# Editing a minibinder against phosphoglycerate mutase

The starting design was a 63-residue helical minibinder, modelled with its first two helices lying against the target, phosphoglycerate mutase.

Target sequence: MSKCIMLIRHAEKPHGEDGGVDESGRDDPNSLSVQGWRRAGALVPYFSALAERLHPQVLERPQHILAARPTAMHPSTRPYDTVEGLADRLGVAVDERWSDHDPVDKLAWHLRSLDAPVLVCWRHDDLPKLAKAITTVDEVPENWPSERFDLTWSFRCQAGRWLFQQVPQLLLAGDRLTPVDWPQNRARARQAA

Starting binder: LIEVLKIALEEFEKGNLTVKEFASFVDAQFERYINDGDGDDDDDDVLYFFYYIYQYIYYIINR

Structure prediction before any mutation:
Amino acid sequence: MSKCIMLIRHAEKPHGEDGGVDESGRDDPNSLSVQGWRRAGALVPYFSALAERLHPQVLERPQHILAARPTAMHPSTRPYDTVEGLADRLGVAVDERWSDHDPVDKLAWHLRSLDAPVLVCWRHDDLPKLAKAITTVDEVPENWPSERFDLTWSFRCQAGRWLFQQVPQLLLAGDRLTPVDWPQNRARARQAA
Amino acid sequence: LIEVLKIALEEFEKGNLTVKEFASFVDAQFERYINDGDGDDDDDDVLYFFYYIYQYIYYIINR
Repeated sequence: MSKCIMLIRHAEKPHGEDGGVDESGRDDPNSLSVQGWRRAGALVPYFSALAERLHPQVLERPQHILAARPTAMHPSTRPYDTVEGLADRLGVAVDERWSDHDPVDKLAWHLRSLDAPVLVCWRHDDLPKLAKAITTVDEVPENWPSERFDLTWSFRCQAGRWLFQQVPQLLLAGDRLTPVDWPQNRARARQAA
Repeated sequence: LIEVLKIALEEFEKGNLTVKEFASFVDAQFERYINDGDGDDDDDDVLYFFYYIYQYIYYIINR
């Protein structure tokens, strides 16, 4: 039924006046900001109930959840922190067996091989590379902007092709209606061709 | 926006959102509307839906 891969960035990290805290409110710069915890909380009803109603045939309720494992180079627990509450609601484990140290092609192959909807919480630096590895037919944005925490990148399999769409979450104040300019290079690409 | 709020209400009534989750979602949508709602501040349909939903939530919490 569902070959649906959904990619999100971890929720808001500490920035400016919004320092990082852990779940108990203690200072933790490797976890989420207060705004990030608001997003993590909003994602629970969003992916468990609302997203598939709001975006039929594009988003689905996840049956698998992956989060980028912390490493020495990237010790942040923010991917896990972003999705832990959702995973608990859905009764699924957060799969942290993968990190940015793994080849993106192997991760993409794993994701495409799942027969159920999967949500992957990742880092913005690596999301475009993973998206390119997943899609077979679409151009994807070259970058995930450092200020955007409010997007879902959706990949649906139709007739063996993995087609890309962006979905603004629109969950918190400041969330934007506009996706990353997916065709930001489309006009330039057509002109160069 | 009205359709987004209707969907959330329906899912809440089905039991797929807790009262806290529903109220938090509505609060966040209201905050977005106020902060982003230039030129449509006089949209009575949107404000009516928020008013109705908040009265409903108040009733549920206080019954």

Binder helix 1 covered the target's Leu50, Arg53 and Leu54. Helix 2 ran past the target's Pro45 and Arg89 to its Arg38 and the loop from Leu170 to Ala173.

All structures and binding effects here were predicted, and none was measured at the bench. Each round edited the baseline, meaning the best design up to that point. Edits always refer to binder residues.

## Round 1: Ala8Leu + Glu11Pro + Ala28Gly

Glu11 lay against target Leu50 and formed a salt bridge with Arg53, while Ala8 grazed target Leu50 and Ala28 grazed Leu171 and Leu172. Predicted binding was far weaker, and the model found no reliable placement. Proline and glycine both destabilize helices, so the damage may have gone beyond the missing charge.

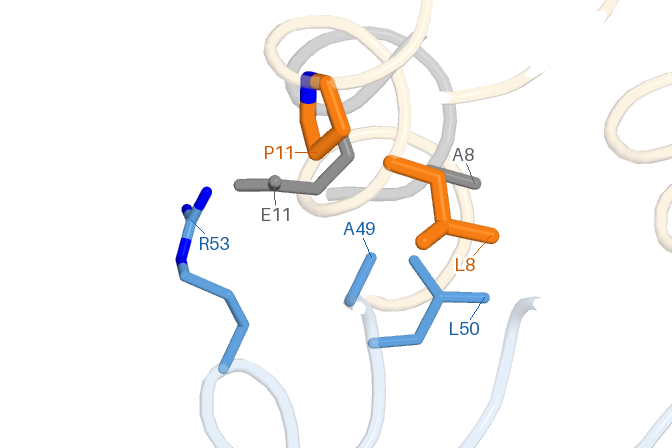
Glu11Pro and Ala8Leu overlaid on the earlier pose near Ala49, Leu50 and Arg53, with old side chains gray, new ones orange and target residues blue. In every panel, a dashed line is a polar contact in that particular model; some don't hold up in repeat predictions, and the text doesn't count them.

## Round 2: Ser24Phe + Asn35Lys

Ser24 had no lasting target contact, and Asn35 only brushed target Ala173. The variant came out ahead in the prediction and became the baseline.

Phe24 packed against target Arg38, Gly41 and Ala42, and Lys35 against Ala173. Elsewhere, binder Ala8 settled onto target Leu50, Leu17 reached Ala49 and the Asn16 backbone hydrogen-bonded to Arg89, while Glu21 left Pro45. Glycine and alanine leave room on a helix surface that a flat ring can cover, a plausible source of the gain, though Lys35 may have shared in it.

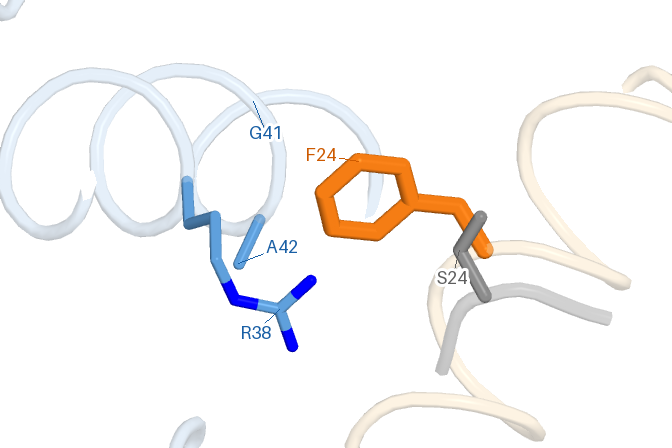
Ser24Phe beside target Arg38, Gly41 and Ala42.

## Round 3: Leu17Ile + Gln29Glu

Leu17 rested on target Pro45, Ala49 and Leu50, and Gln29 hydrogen-bonded to the target's Leu170 backbone. By the model, this design was less likely to bind. Ile17 kept only Pro45, and Glu29 hardly reached Leu170. Isoleucine branches closer to the backbone, which may have fitted the patch poorly, and glutamate cannot donate a hydrogen bond as glutamine does.

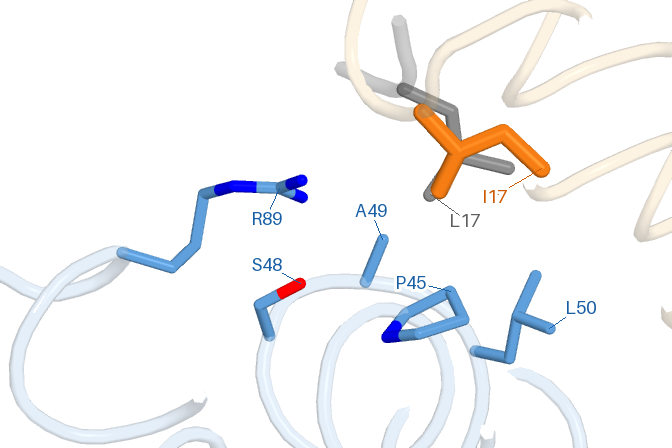
Leu17Ile with target Pro45, Ala49 and Leu50.

## Round 4: Glu10Lys + Gln29Tyr

Glu10 formed a salt bridge with target Arg53, and Gln29 bonded to the Leu170 backbone. The pair fell far behind in the prediction, with no trustworthy pose. Lysine would face a like charge and tyrosine would replace a slim amide with a bulky ring, so either could have been responsible.

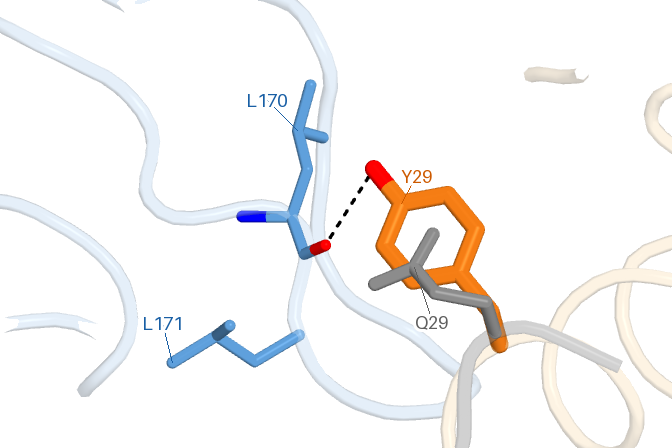
Gln29Tyr near target Leu170 and Leu171.

## Round 5: Glu11Ser + Ala28Ser + Asp36Asn

Glu11 engaged target Leu50 and Arg53, and Ala28 skimmed Leu171 and Leu172. Asp36 touched target Ala173 and hydrogen-bonded to the Gly174 backbone. Predicted binding weakened. Ser11 hardly met the target, Asn36 lost its contacts and Phe24 left target Arg38. Ser28 gained a hydrogen bond to the target's Leu171 backbone, apparently too little to compensate.

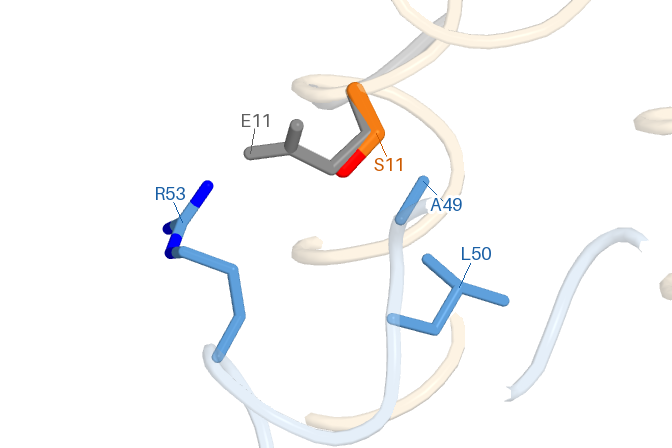
Glu11Ser facing target Ala49, Leu50 and Arg53.

## Round 6: Glu10Gln + Glu31Lys + Arg32Glu

Glu10 and Glu31 paired with target Arg53 and Arg38 respectively, and Arg32 lay along the target loop from Leu170 to Ala173. The variant came out behind in the prediction.

Gln10 held target Arg53 by a hydrogen bond alone, and Lys31 merely grazed Ala173. Glu32 bonded to the target's Gly174 backbone but gave up the packing along the loop. Trading salt bridges and broad contact for hydrogen bonds probably explained the drop.

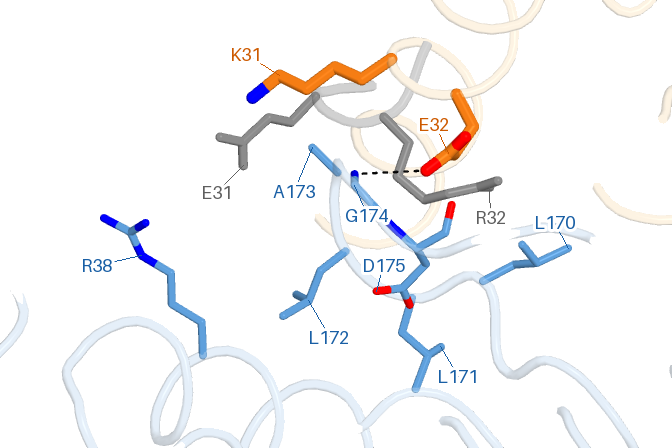
Arg32Glu and Glu31Lys near target Arg38 and the Leu170 to Asp175 loop.

## Round 7: Val4Met + Glu11Ala

Val4 sat on target Leu54, and Glu11 on Leu50 and Arg53. The model judged the result far less likely to bind. Met4 still touched Leu54 and Ala11 still touched Arg53, but the salt bridges from both binder positions 10 and 11 were gone. Removing one glutamate may have loosened its neighbor's hold too.

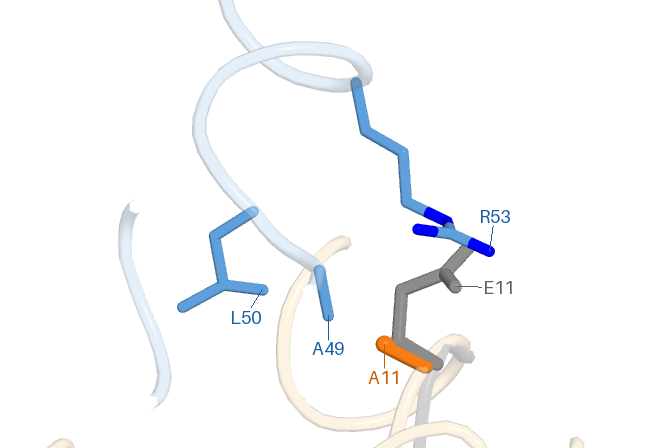
Glu11Ala beside target Ala49, Leu50 and Arg53.

## Round 8: Val4Ile + Phe24Gln + Glu31Tyr

Val4 touched target Leu54, Phe24 covered Arg38, Gly41 and Ala42, and Glu31 paired with Arg38. Binding was predicted to be weaker. Ile4 kept its contact, but Gln24 had no stable partner and Tyr31 only skimmed target Ala173. The contacts that binder Ala8, Asn16 and Leu17 had gained in round 2 also vanished, suggesting that the ring had helped seat the whole binder.

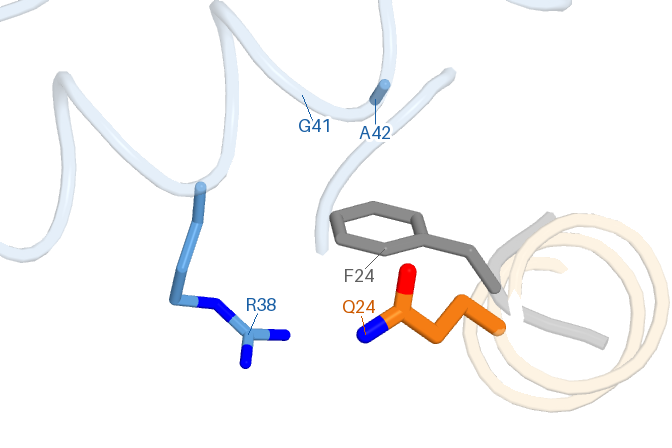
Phe24Gln opposite target Arg38, Gly41 and Ala42.

## Round 9: Leu17Phe + Phe24Met + Glu31Asp

Leu17 lay on target Pro45, Ala49 and Leu50, while Phe24 and Glu31 both engaged Arg38. This combination trailed the baseline in the prediction. Phe17 missed target Ala49, Met24 made no lasting contact, and Asp31 touched Ala173 without the salt bridge. Hydrophobicity alone seemed insufficient at position 24, and aspartate was probably too short at 31.

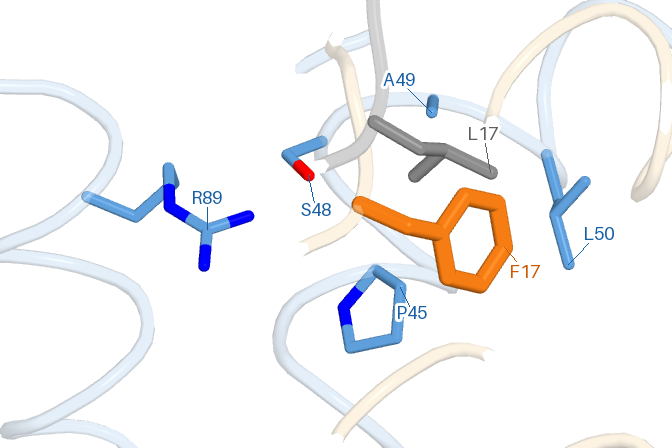
Leu17Phe near target Pro45, Ala49, Leu50 and Arg89.

## Round 10: Val4Met + Glu10Asn + Asp38Glu

Val4 met target Leu54 and Glu10 paired with Arg53, while the binder's Asp38 had no regular partner. The design was less likely to bind, by the model. Met4 stayed on Leu54 and Glu38 stayed off the target, but Asn10 lost Arg53. That salt bridge was the likeliest cost, although methionine was never tried alone.

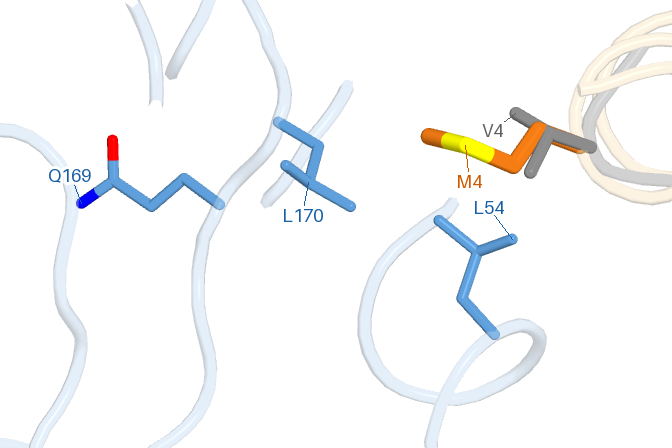
Val4Met with target Leu54, Gln169 and Leu170.

## Round 11: Ala8Leu + Glu11Trp + Ala28Asp

Ala8 and Glu11 both lay on target Leu50, Glu11 also paired with Arg53, and Ala28 brushed Leu171 and Leu172. Predicted binding fell sharply, and no dependable pose emerged. Besides removing a salt bridge, the edits may have crowded Leu50 and put a charge beside the loop leucines.

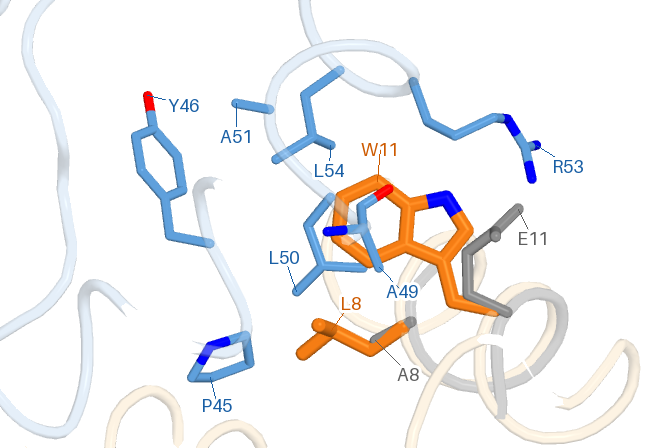
Glu11Trp and Ala8Leu overlaid on the earlier pose around target Ala49, Leu50, Arg53 and Leu54.

## Round 12: Asn16Leu + Glu21Ala + Glu31Phe

Target Arg89 was held by the Asn16 backbone and a salt bridge from Glu21, and target Arg38 by Glu31. The variant came out far behind in the prediction and could not be placed with confidence. Stripping the acidic partners from both arginines was a plausible cause, and leucine may also have reshaped the binder's loop.

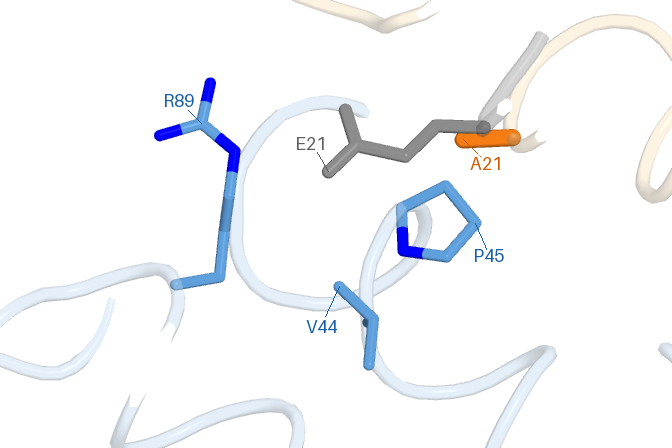
Glu21Ala near target Val44, Pro45 and Arg89.

## Round 13: Val4Thr + Ala28Asn + Asp43Ala

Val4 rested on target Leu54, Ala28 just reached Leu171 and Leu172, and Asp43 in helix 3 made no steady contact. Predicted binding was stronger, and all three edits were carried forward.

Thr4 kept target Leu54, and Ala43 remained off the interface. Asn28 hydrogen-bonded to target Arg38 and packed on Leu172. A small neutral amide may suit this gap between a charged residue and a greasy loop, where glycine, serine and aspartate had all appeared in losing variants. No round isolated its effect, however.

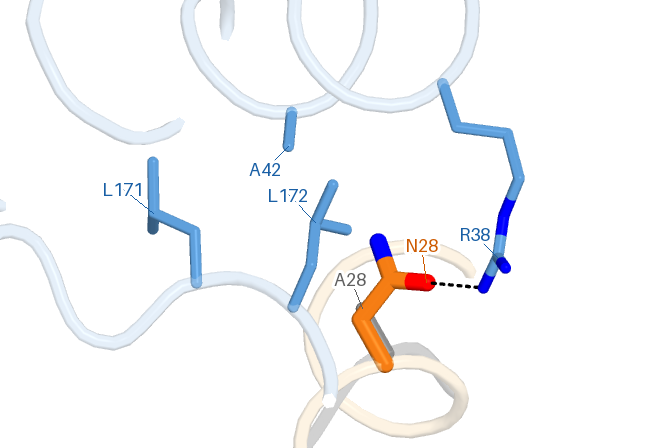
Ala28Asn among target Arg38, Ala42, Leu171 and Leu172.

## Round 14: Ile7Val + Glu11Met + Arg32Tyr

Ile7 packed on target Arg53 and Leu54, Glu11 on Leu50 and Arg53, and Arg32 along Leu170 to Ala173. The model rated binding much less likely and settled on no convincing pose. Methionine has roughly glutamate's reach but cannot form its salt bridge, and a rigid tyrosine may not follow the loop as arginine did.

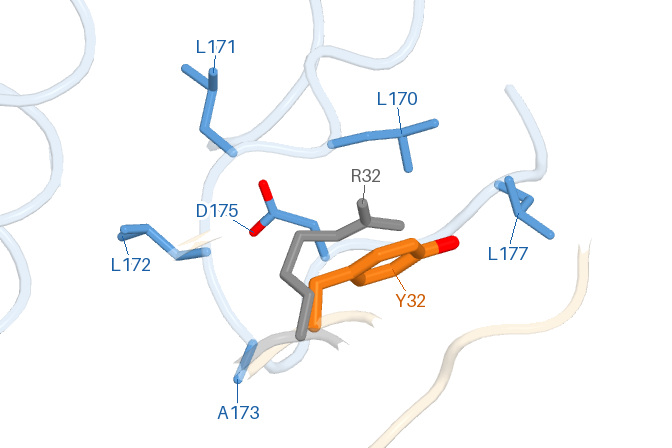
Arg32Tyr alongside target Leu170, Leu171, Leu172 and Ala173.

## Round 15: Leu1Met + Phe22Leu + Ile60Val

None of these binder residues touched the target consistently. The variant moved ahead in the prediction and became the baseline. The new side chains also stayed off the target, and binder Ala8 eased away from target Leu50, so the contacts did not explain the gain.

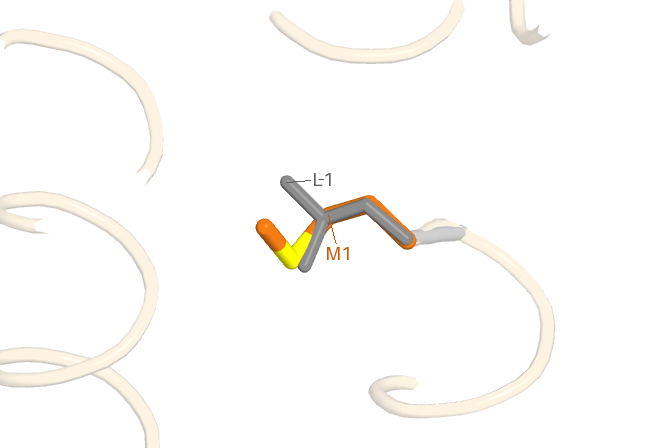
Leu1Met, with no target residue close enough to draw.

## Round 16: Ala8Arg + Glu11Asp + Phe25Asn

Target Leu50 was grazed by Ala8 and covered by Phe25 and Glu11, the last also meeting Ala49 and pairing with Arg53. Predicted binding was much weaker, leaving no credible pose. Arg8 would bring positive charge near Arg53, Asp11 would have less reach, and Asn25 would remove hydrophobic cover from Leu50. Any of these could have contributed.

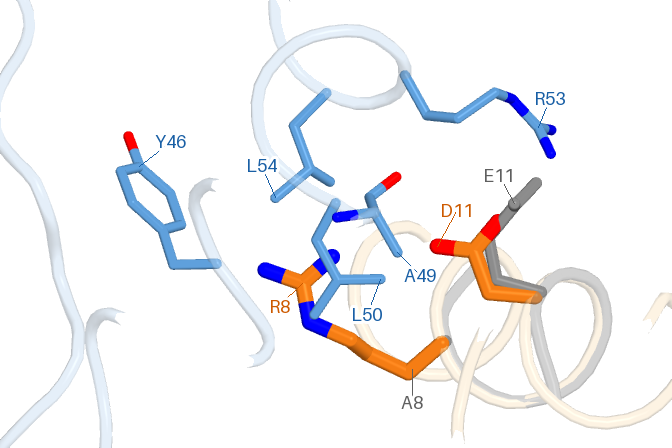
Glu11Asp and Ala8Arg overlaid on the earlier pose near target Ala49, Leu50, Arg53 and Leu54.

## Round 17: Ile7Val + Val46Ile + Tyr56Lys

Ile7 lay on target Arg53 and Leu54, while Val46 and Tyr56 in helix 3 were off the interface. Predicted binding was about the same, and the baseline stayed. Val7 kept both contacts and the other positions gained none. Valine's apparent tolerance here pointed to Glu11Met or Arg32Tyr as the trouble in round 14.

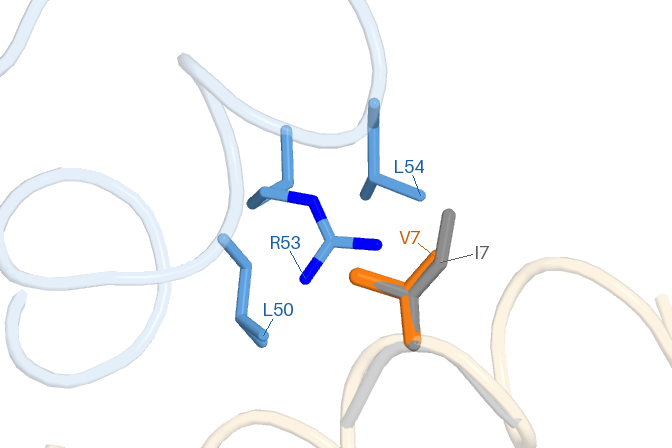
Ile7Val with target Leu50, Arg53 and Leu54.

## Round 18: Ile7Val + Tyr56Lys + Tyr58Glu

Of these residues, only Ile7 contacted the target, at Arg53 and Leu54. The variant came out roughly level in the prediction and was not kept. Val7 again preserved the packing, and the new charges on helix 3 found no target partner, which probably explained the lack of change.

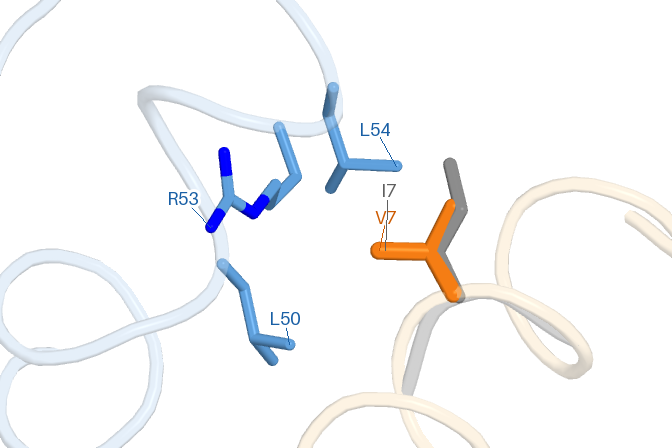
Ile7Val against target Leu50, Arg53 and Leu54.

## The final design and what the target wants

The best design came from round 15 and carried Leu1Met + Val4Thr + Phe22Leu + Ser24Phe + Ala28Asn + Asn35Lys + Asp43Ala + Ile60Val. By the model, it was far more likely to bind than the start, and its interface was predicted with confidence.

Final binder: MIETLKIALEEFEKGNLTVKELAFFVDNQFERYIKDGDGDDDADDVLYFFYYIYQYIYYVINR

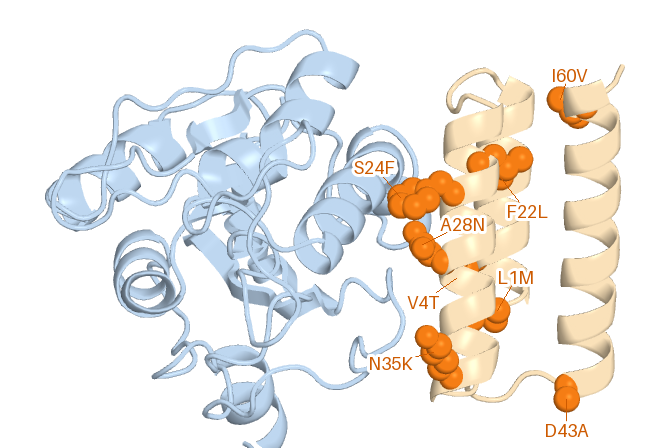
The final complex, with the target pale blue, the binder pale orange and side chains that differ from the start as orange spheres.

Since edits always came in groups, the preferences below are inferences. The predictions favored glutamates facing the target's arginines: binder Glu10 and Glu11 at Arg53, Glu21 at Arg89, and Glu31 at Arg38. Every variant that replaced one fell behind, even with aspartate, suggesting that reach mattered along with charge.

Between those salt bridges, the predictions favored well-fitted hydrophobic cover: binder Phe24 over target Gly41 and Ala42, Leu17 over Pro45, Ala49 and Leu50, and Phe25 on Leu50. Near target Leu54, β-branched residues served, with threonine or valine at binder position 4 and isoleucine or valine at 7.

Along the target loop, the favored design used Asn28 against Leu172, Arg32 along Leu170 to Ala173, Lys35 on Ala173, and Gln29 and Asp36 for hydrogen bonds to the backbone. The predictions argued against removing or reversing the acidic charges, adding bulk at binder position 8, giving up the ring at 24, or putting proline or glycine into the binding helices.